The target is a DUF2262 domain-containing protein from Acinetobacter.

Target sequence: MNSEVMFNLLCISLFRDCYKQWDGAKLVMRHEILGEIALGEDGGEVHIPYYGSTVKINISSDEISFEEAVDVAASLVKCLEEFDTKAKLVAAQDLTDTYNDGWNEYDEVQEDGTLKEIFNPKLTPSEFIQKLTLLAVNVTGNTFDFFYDDESMFWGHSVVVSSMDGVAFTDTFAQIMG

Starting minibinder sequence: ESERVREIREVAEAAVRESIDPADVYAIPLEIPSDDDRAELLEIVRAAREAAPSAADRNPVLFGLEEWLRRRPR

The predicted pose of the binder on its target:
């Protein structure tokens, strides 16, 4: 291969990254869909406006390149509301019965050390969904993990919905994480 | 102090110093602590919440830890 061709290809690559710098903390790049991506040792971090708040998107590579993982994250963000809706359905399908079977009723320690019996009503799947608020999505290669605030349905743990096949969203499940 | 108490103390102290990402709530155990550990951990977590930088920056890890510690299955 001609050394002039290799040098030109390298220069084109460096031109694409002219606003990047590495300083051991963070490097910033811009993306047409994702906006500003903060780069660090563990990957990229993006903040997306969503219903008057923000959703944090963490991007890391796995079996695919980081640039490919960024493209996957962009595909997610283009249709974030649709994926949020789908993920909430997966959560309700997998966890509503779990909530109703033991987490909705408990004893709570009061400030004076006494126990108060708490009896929350059982929820329908639709009512379960209404308690979920998307906080963050981890994009690890072509895998998504959606992290939800759940209004303490699971006593301070997290409701997490995973898609093992990214935007295809056919290999999915929900868990209580902690 | 048990190993679990030491681990949770470290999480609570880290949460006071830094804003922890909600996605990092993996540190909140699913297993129910003993009554002795619960009492000790509640004091630690409540002290950490009082030391937090501001009331406007709700720390989800500290709130989650307190919820976990105050609630007992029936």
């Amino acid at each position: 291969m001609n050394s002039e061709v290799m040098f030109n290809l390298l220069c084109i690559s460096l031109f694409r990254d002219c606003y990047k710098q590495w300083d051991g903390a963070k490097l910033v790049m811009r993306h047409e869909i994702l906006g500003e991506i903060a780069l660090g040792e563990d990957g990229g971090e993006v903040h997306i406006p969503y219903y008057g708040s923000t959703v944090k998107i963490n991007i890391s590579s796995d079996e695919i390149s980081f640039e490919e993982a960024v493209d996957v994250a962009a595909s997610l963000v283009k249709c974030l509301e649709e994926f949020d809706t789908k993920a909430k359905l997966v959560a309700a399908q997998d966890l509503t019965d779990t909530y109703n079977d033991g987490w909705n009723e408990y004893d709570e320690v009061q400030e004076d050390g006494t126990l108060k019996e708490i009896f929350n009503p059982k929820l329908t799947p639709s009512e379960f969904i209404q308690k979920l608020t998307l906080l963050a999505v981890n994009v690890t290669g072509n895998t998504f993990d959606f992290f939800y605030d759940d209004e303490s349905m699971f006593w301070g743990h997290s409701v997490v919905v995973s898609s093992m096949d990214g935007v295809a969203f056919t290999d999915t499940f929900a868990q209580i994480m902690g | 102090e048990s190993e679990r108490v030491r681990e949770i103390r470290e999480v609570a102290e880290a949460a006071v110093r830094e804003s922890i990402d909600p996605a990092d709530v993996y540190a909140i155990p699913l297993e129910i602590p003993s009554d002795d550990d619960r009492a000790e951990l509640l004091e630690i977590v409540r002290a950490a919440r009082e030391a937090a930088p501001s009331a406007a920056d709700r720390n989800p890890v500290l709130f989650g830890l307190e919820e976990w510690l105050r609630r007992r299955p029936r």

Every structure and binding outcome described here was computed, not measured.

## Mutant 1

With p.Tyr26Ile + p.Ile32Met, predicted affinity was essentially unchanged, and the starting design was retained. The binder's Tyr26 had rested against target Phe147 and Met177. Isoleucine gave up that packing but formed a backbone hydrogen bond with target Gly178, so losses and gains may have cancelled. Binder residue 32 only grazed target Trp155, before and after.

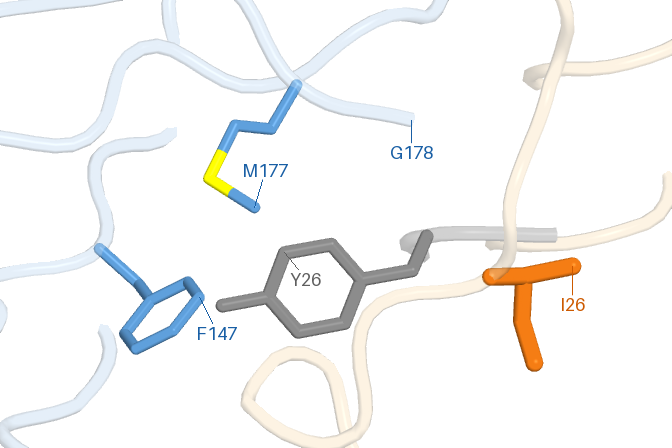
Close-up of p.Tyr26Ile near target Phe147, Met177 and Gly178, with the old side chain gray, the new one orange and target residues blue. Each close-up shows one of several predicted models, with close polar atoms joined by dashes; a bond that most other predictions lack is treated as absent in the text.

## Mutant 2

The substitutions p.Arg71Leu + p.Arg74Tyr were computed to be highly unfavorable, leaving no reliable binding mode. In the binder's tail, Arg71 had formed a salt bridge with target Glu108, while Arg74 paired with target Asp107 and Glu117 and lay against Tyr106 and Phe119. Neither replacement carries a positive charge, which probably mattered on such acidic strands.

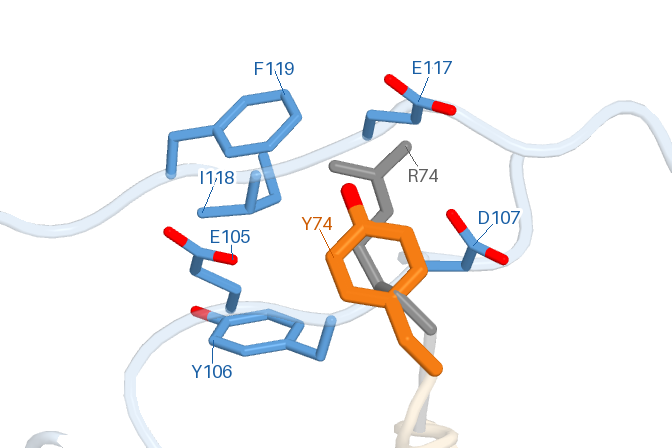
The p.Arg74Tyr site, with target Tyr106, Asp107, Glu117 and Phe119.

## Mutant 3

The p.Ala27Phe + p.Arg72Tyr mutant was predicted to bind more tightly and became the best design so far. In the binder's second helix, Ala27 had made no lasting contact, whereas Phe27 packed against target Gly178 and hydrogen-bonded to it through the backbone. In the tail, Tyr72 kept the arginine's backbone bond to target Asp107 and its contact with Leu115, and also reached Val109. An aromatic ring plausibly suited that nonpolar patch, though either substitution could have supplied the gain.

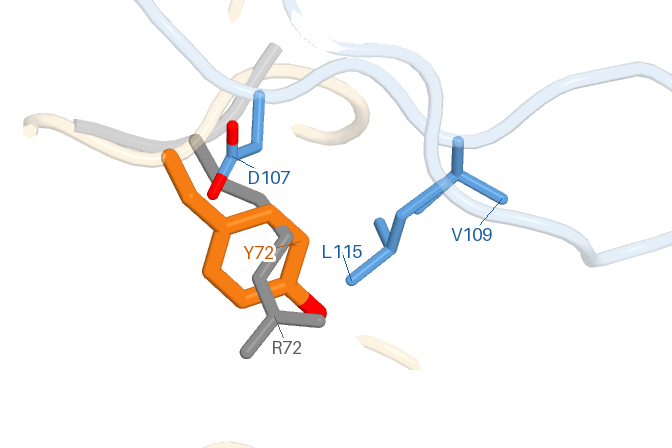
Close-up of p.Arg72Tyr beside target Asp107, Val109 and Leu115.

## Mutant 4

Combining p.Glu66Ala + p.Arg70Lys + p.Arg74Pro put the design far behind in the prediction, with no trustworthy placement on the target. Removing the binder's Glu66 should have eased repulsion from target Glu111. However, binder Arg70, at the end of the fourth helix, had engaged target Glu108 and the Val109 backbone, and lysine offers fewer hydrogen-bond donors. Proline at binder position 74 could not replace the salt bridges to target Asp107 and Glu117.

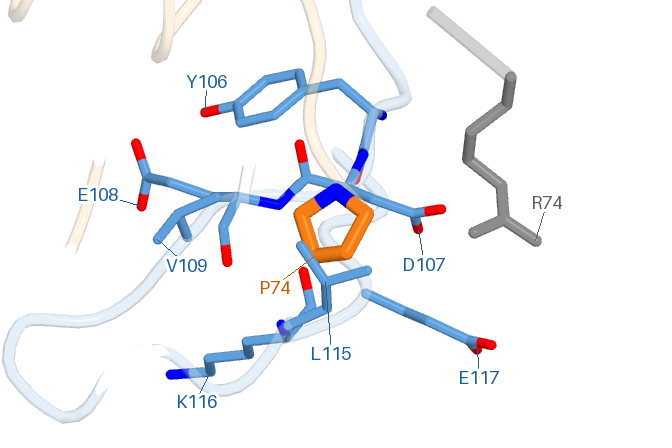
The p.Arg74Pro variant laid onto the earlier design's pose, near target Tyr106, Asp107 and Glu117.

## Mutant 5

Predicted affinity was much lower for p.Arg70Leu + p.Tyr72Phe + p.Arg74Ser, and the complex could not be modelled with confidence. Phenylalanine preserved the binder ring that had covered target Val109 and Leu115. The likelier cause was the loss of the flanking arginines, since neither leucine nor a short serine can complement the target's carboxylates.

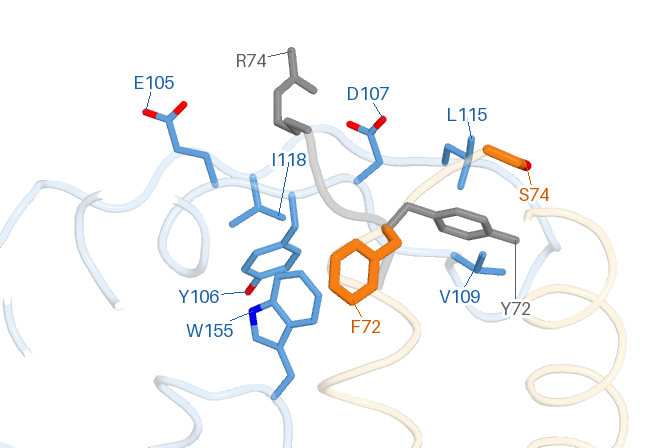
The p.Arg74Ser and p.Tyr72Phe sites laid onto the earlier design's pose, with target Tyr106, Asp107, Val109 and Leu115.

## Mutant 6

The p.Ala23Thr + p.Val25Ala + p.Tyr26Val mutant came out level in the prediction and was not carried forward. Binder Thr23 still touched target Phe147 but lacked the alanine's backbone hydrogen bond to Asn138. Binder residue 25 lost a marginal contact with target Gly178, and residue 26 traded packing on Met177 for a light brush with Gly178. As in mutant 1, Tyr26 appeared dispensable.

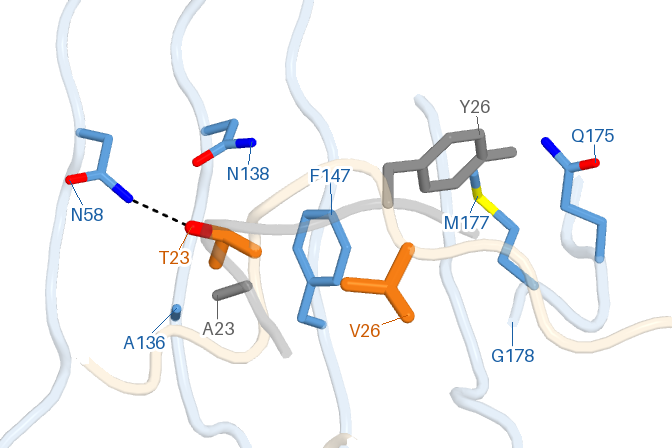
Close-up of p.Ala23Thr and p.Tyr26Val among target Asn138, Phe147, Met177 and Gly178.

## Mutant 7

Introducing p.Tyr26Glu + p.Arg74Glu was expected to hurt severely, and no dependable pose emerged. Glutamate at binder position 26 replaced a ring that had lain on the nonpolar target Met177. At position 74 it reversed the charge that had paired with target Asp107 and Glu117, presumably turning attraction into repulsion.

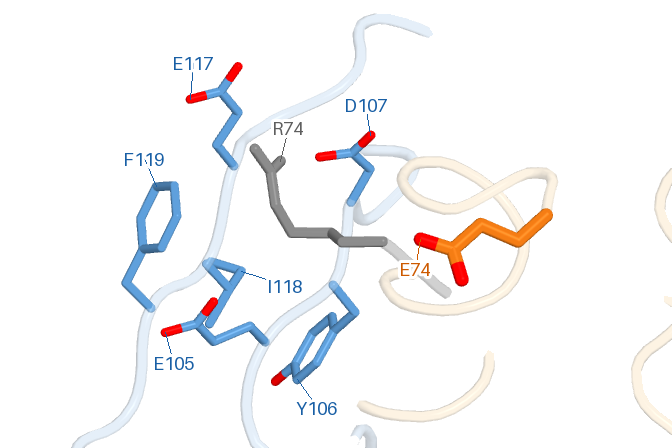
The p.Arg74Glu variant laid onto the earlier design's pose, beside target Tyr106, Asp107, Glu117 and Phe119.

## Mutant 8

The binder carrying p.Tyr26Phe + p.Phe27Ala + p.Ile28Leu was predicted to bind more weakly. Its Phe26 left target Met177 and made a backbone hydrogen bond to Ser158, while its Leu28 settled against target His157. Binder Ala27 lost the packing and backbone bond that phenylalanine had made with target Gly178. This suggested that Phe27 was useful, although the other substitutions may have shared the blame.

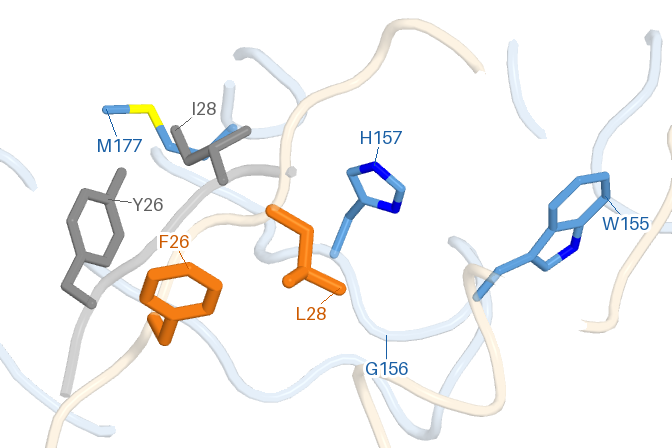
The p.Ile28Leu and p.Tyr26Phe sites near target His157 and Met177, with the old binder laid onto the new pose.

## Mutant 9

For p.Tyr26Trp + p.Glu67Leu + p.Arg71Gln, predicted affinity fell sharply and the binder's position became uncertain. Binder Glu67 had hydrogen-bonded to target Ser152 and the Gly156 backbone, which a leucine side chain cannot do. Binder Arg71 had packed against target Tyr106 and Trp155 while pairing with Glu108, and glutamine lacks both its reach and its charge. Extra bulk at position 26, beside target Met177, may also have contributed.

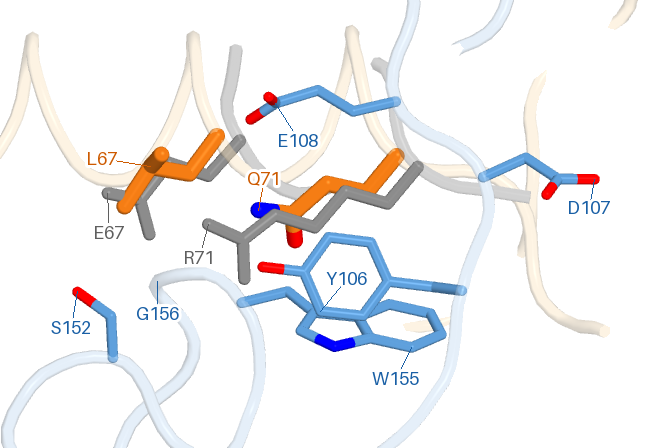
Close-up of p.Arg71Gln and p.Glu67Leu with target Tyr106, Glu108, Ser152, Trp155 and Gly156.

## Mutant 10

The p.Ala23Glu + p.Tyr26Ser + p.Glu67Thr mutant came out far ahead in the prediction and became the best design so far, retaining Phe27 and Tyr72. Binder Glu23 gave up the backbone bond to target Asn138 but formed a salt bridge with Lys56, hydrogen-bonded to Asn58, and packed on Ala136 and Phe147. Binder Ser26 touched target Phe147 and hydrogen-bonded to Ser158 and, backbone to backbone, to Gly178.

The binder's Phe27 now lay on target Phe147 and Met177, perhaps using room vacated by Tyr26. Binder Thr67 stayed against target Trp155 without the glutamate's hydrogen bonds. The new contacts pointed to the second helix as the source of the gain, but no substitution was tested alone.

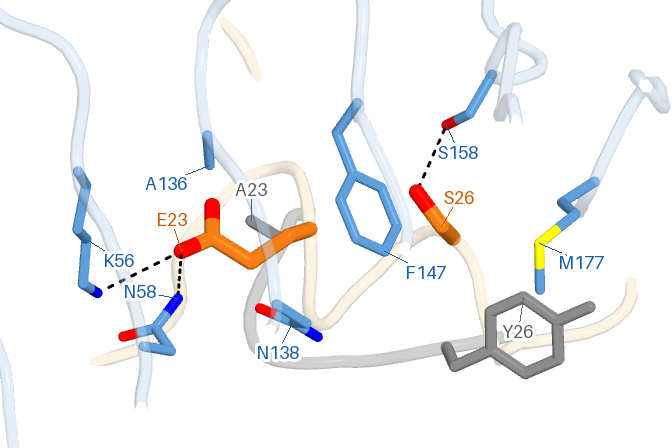
Close-up of p.Ala23Glu and p.Tyr26Ser with target Lys56, Asn58, Phe147, Ser158 and Met177.

## Mutant 11

With p.Pro22Ala + p.Glu23Asp + p.Leu30Phe, the binder was predicted to bind far more weakly. Its Ala22 lost the proline's contact with target Leu135. The shorter Asp23 kept the salt bridge to target Lys56 but no longer reached Asn58, Ala136 or Phe147. Binder Phe30 left target Gly178 for Trp103, His157, Ile176 and Met177, and binder Ser26 lost its contacts. The new aromatic packing apparently could not make up for the disturbed helix.

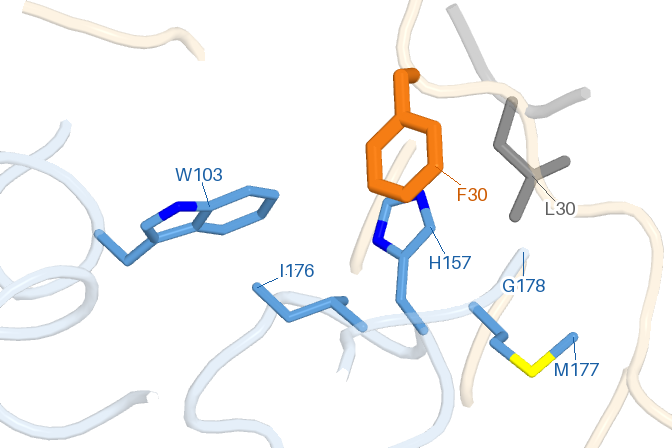
The p.Leu30Phe site with target Trp103, His157, Ile176, Met177 and Gly178, the old binder laid onto the new pose.

## Mutant 12

The pair p.Pro73Val + p.Arg74Lys was computed to be strongly unfavorable and yielded no convincing complex. Binder Pro73 had leaned on target Trp155 and probably stiffened the tail. Lysine preserved the charge at binder position 74, but not the flat guanidinium group that suits both carboxylates and aromatic rings. Either charge alone was insufficient there, or the proline was important, or both.

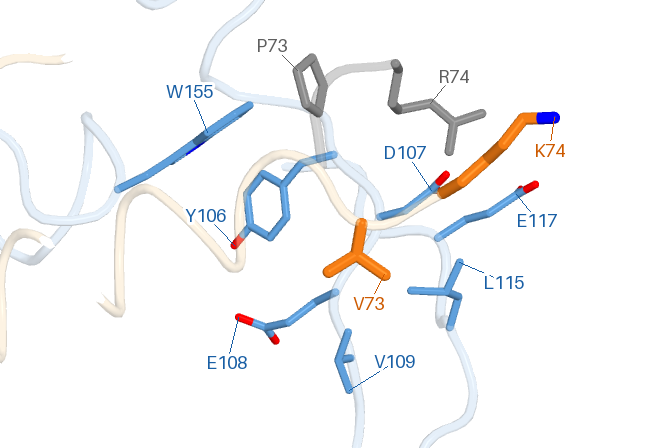
The p.Arg74Lys and p.Pro73Val sites laid onto the earlier design's pose, with target Tyr106, Asp107, Glu117 and Trp155.

## Mutant 13

Predicted affinity was far lower with p.Glu23Gln + p.Pro29Gln. Binder Gln23 kept only the contact with target Phe147, losing Lys56, Asn58 and Ala136, and binder Ser26 no longer bonded to target Ser158. Binder residue 29 remained peripheral, although removing proline may have loosened its loop. Together with mutant 11, this suggested that position 23 needed both the charge and the length of glutamate.

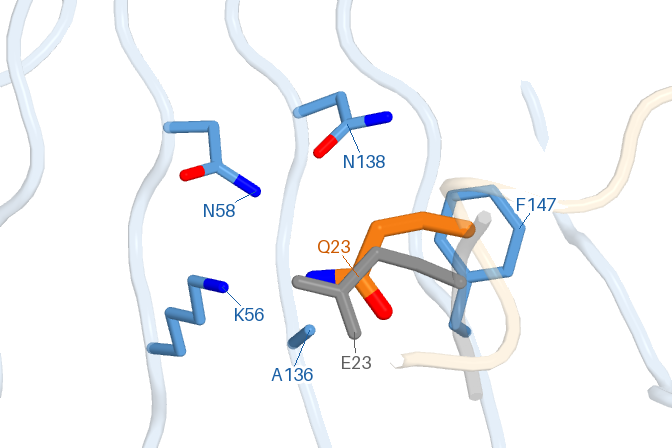
Close-up of p.Glu23Gln among target Lys56, Asn58, Ala136 and Phe147.

## Mutant 14

The p.Leu30Pro + p.Tyr72Glu mutant fell well behind in the prediction. Binder Pro30, which has no backbone amide hydrogen, lost the leucine's hydrogen bond and packing with target Gly178, and the contacts of binder Ser26 disappeared too. Binder Glu72 kept its backbone bond to target Asp107, but left Val109 and Leu115 and brought a like charge close to that aspartate.

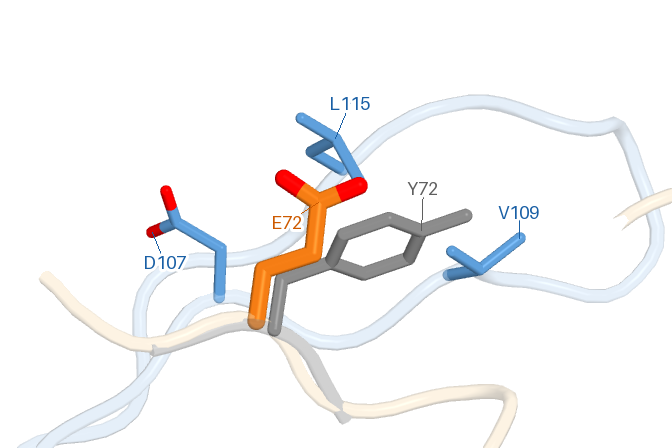
The p.Tyr72Glu site beside target Asp107, Val109 and Leu115.

## Mutant 15

Making p.Trp68Ala + p.Tyr72Leu was expected to hurt considerably. Binder Leu72 still touched target Leu115 but not Val109. Binder residue 68 kept its backbone bond to target Trp155, so its direct contacts did not explain the size of the drop. The tryptophan may have supported the binder's own fold, since binder Pro22, Ser26 and Phe27 also lost contacts.

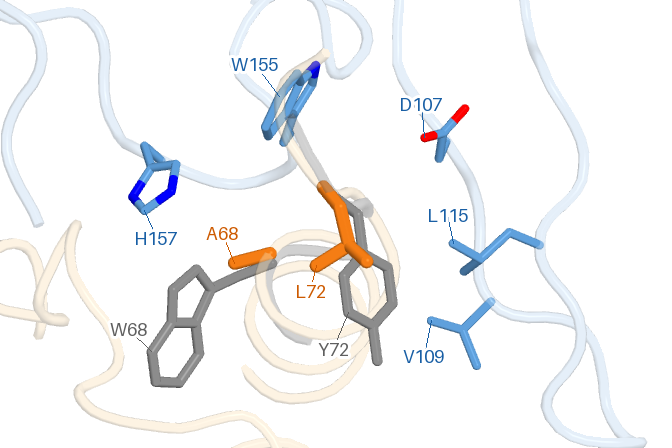
Close-up of p.Tyr72Leu and p.Trp68Ala with target Val109, Leu115, Trp155 and His157.

## Mutant 16

The p.Ser26Tyr + p.Leu30Arg + p.Tyr72Arg mutant was predicted to bind much more weakly. Binder Tyr26 returned to target Met177 and lost the serine's hydrogen bonds, while binder Phe27 came off Phe147 and Met177, consistent with the rings competing for space. Binder Arg30 moved from target Gly178 to Trp103, and binder Arg72 kept only its backbone bond to target Asp107.

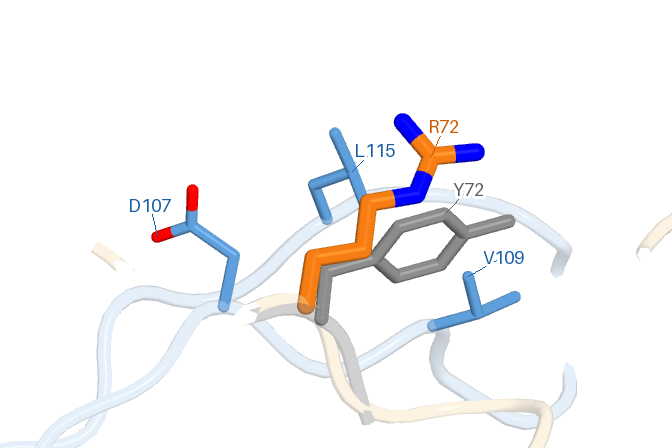
Close-up of p.Tyr72Arg with target Asp107, Val109 and Leu115.

## Final design and what the predictions favor

The best design overall was mutant 10, carrying p.Ala23Glu + p.Tyr26Ser + p.Ala27Phe + p.Glu67Thr + p.Arg72Tyr. Its interface was modelled confidently, and its predicted affinity was far higher than that of the starting design.

Final sequence: ESERVREIREVAEAAVRESIDPEDVSFIPLEIPSDDDRAELLEIVRAAREAAPSAADRNPVLFGLETWLRRYPR

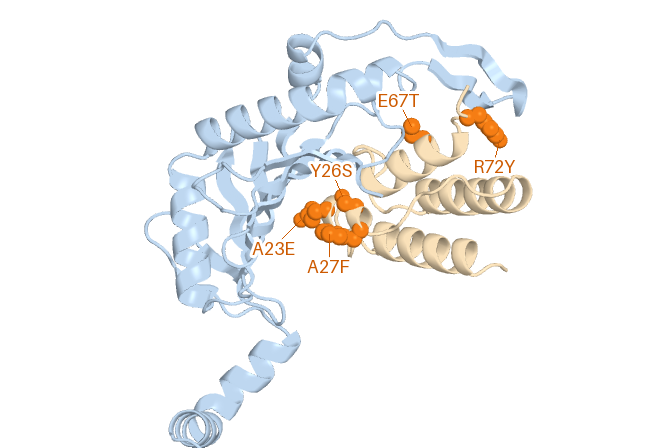
The whole final complex, with the target pale blue, the binder pale orange and side chains that differ from the start as orange spheres.

The predictions favored a binder that held two regions of the target. Along the acidic strands, they favored arginine at binder positions 70 and 71, facing target Glu108, and at 74, facing Asp107 and Glu117. Every mutant that replaced one of these, even with lysine, lost a credible pose, and the evidence was most extensive for Arg74. Between them, the preferred residue was Tyr72, covering target Val109 and Leu115. Binder Thr67, Trp68 and Pro73 met target Trp155.

On the target's Phe147 face, the predictions favored binder Glu23 for reaching target Lys56 and Asn58, a small polar Ser26 for Ser158, and an aromatic Phe27 for Phe147 and Met177. Binder Asp21 also paired with target Lys56, Pro22 touched Leu135, and Leu30 held Gly178.

The predictions argued against removing the tail's positive charges, placing acids near target Asp107, shortening or neutralizing binder Glu23, restoring bulk at 26, or replacing Leu30 or Trp68. Because substitutions were always made in groups, each single-position preference remains an inference.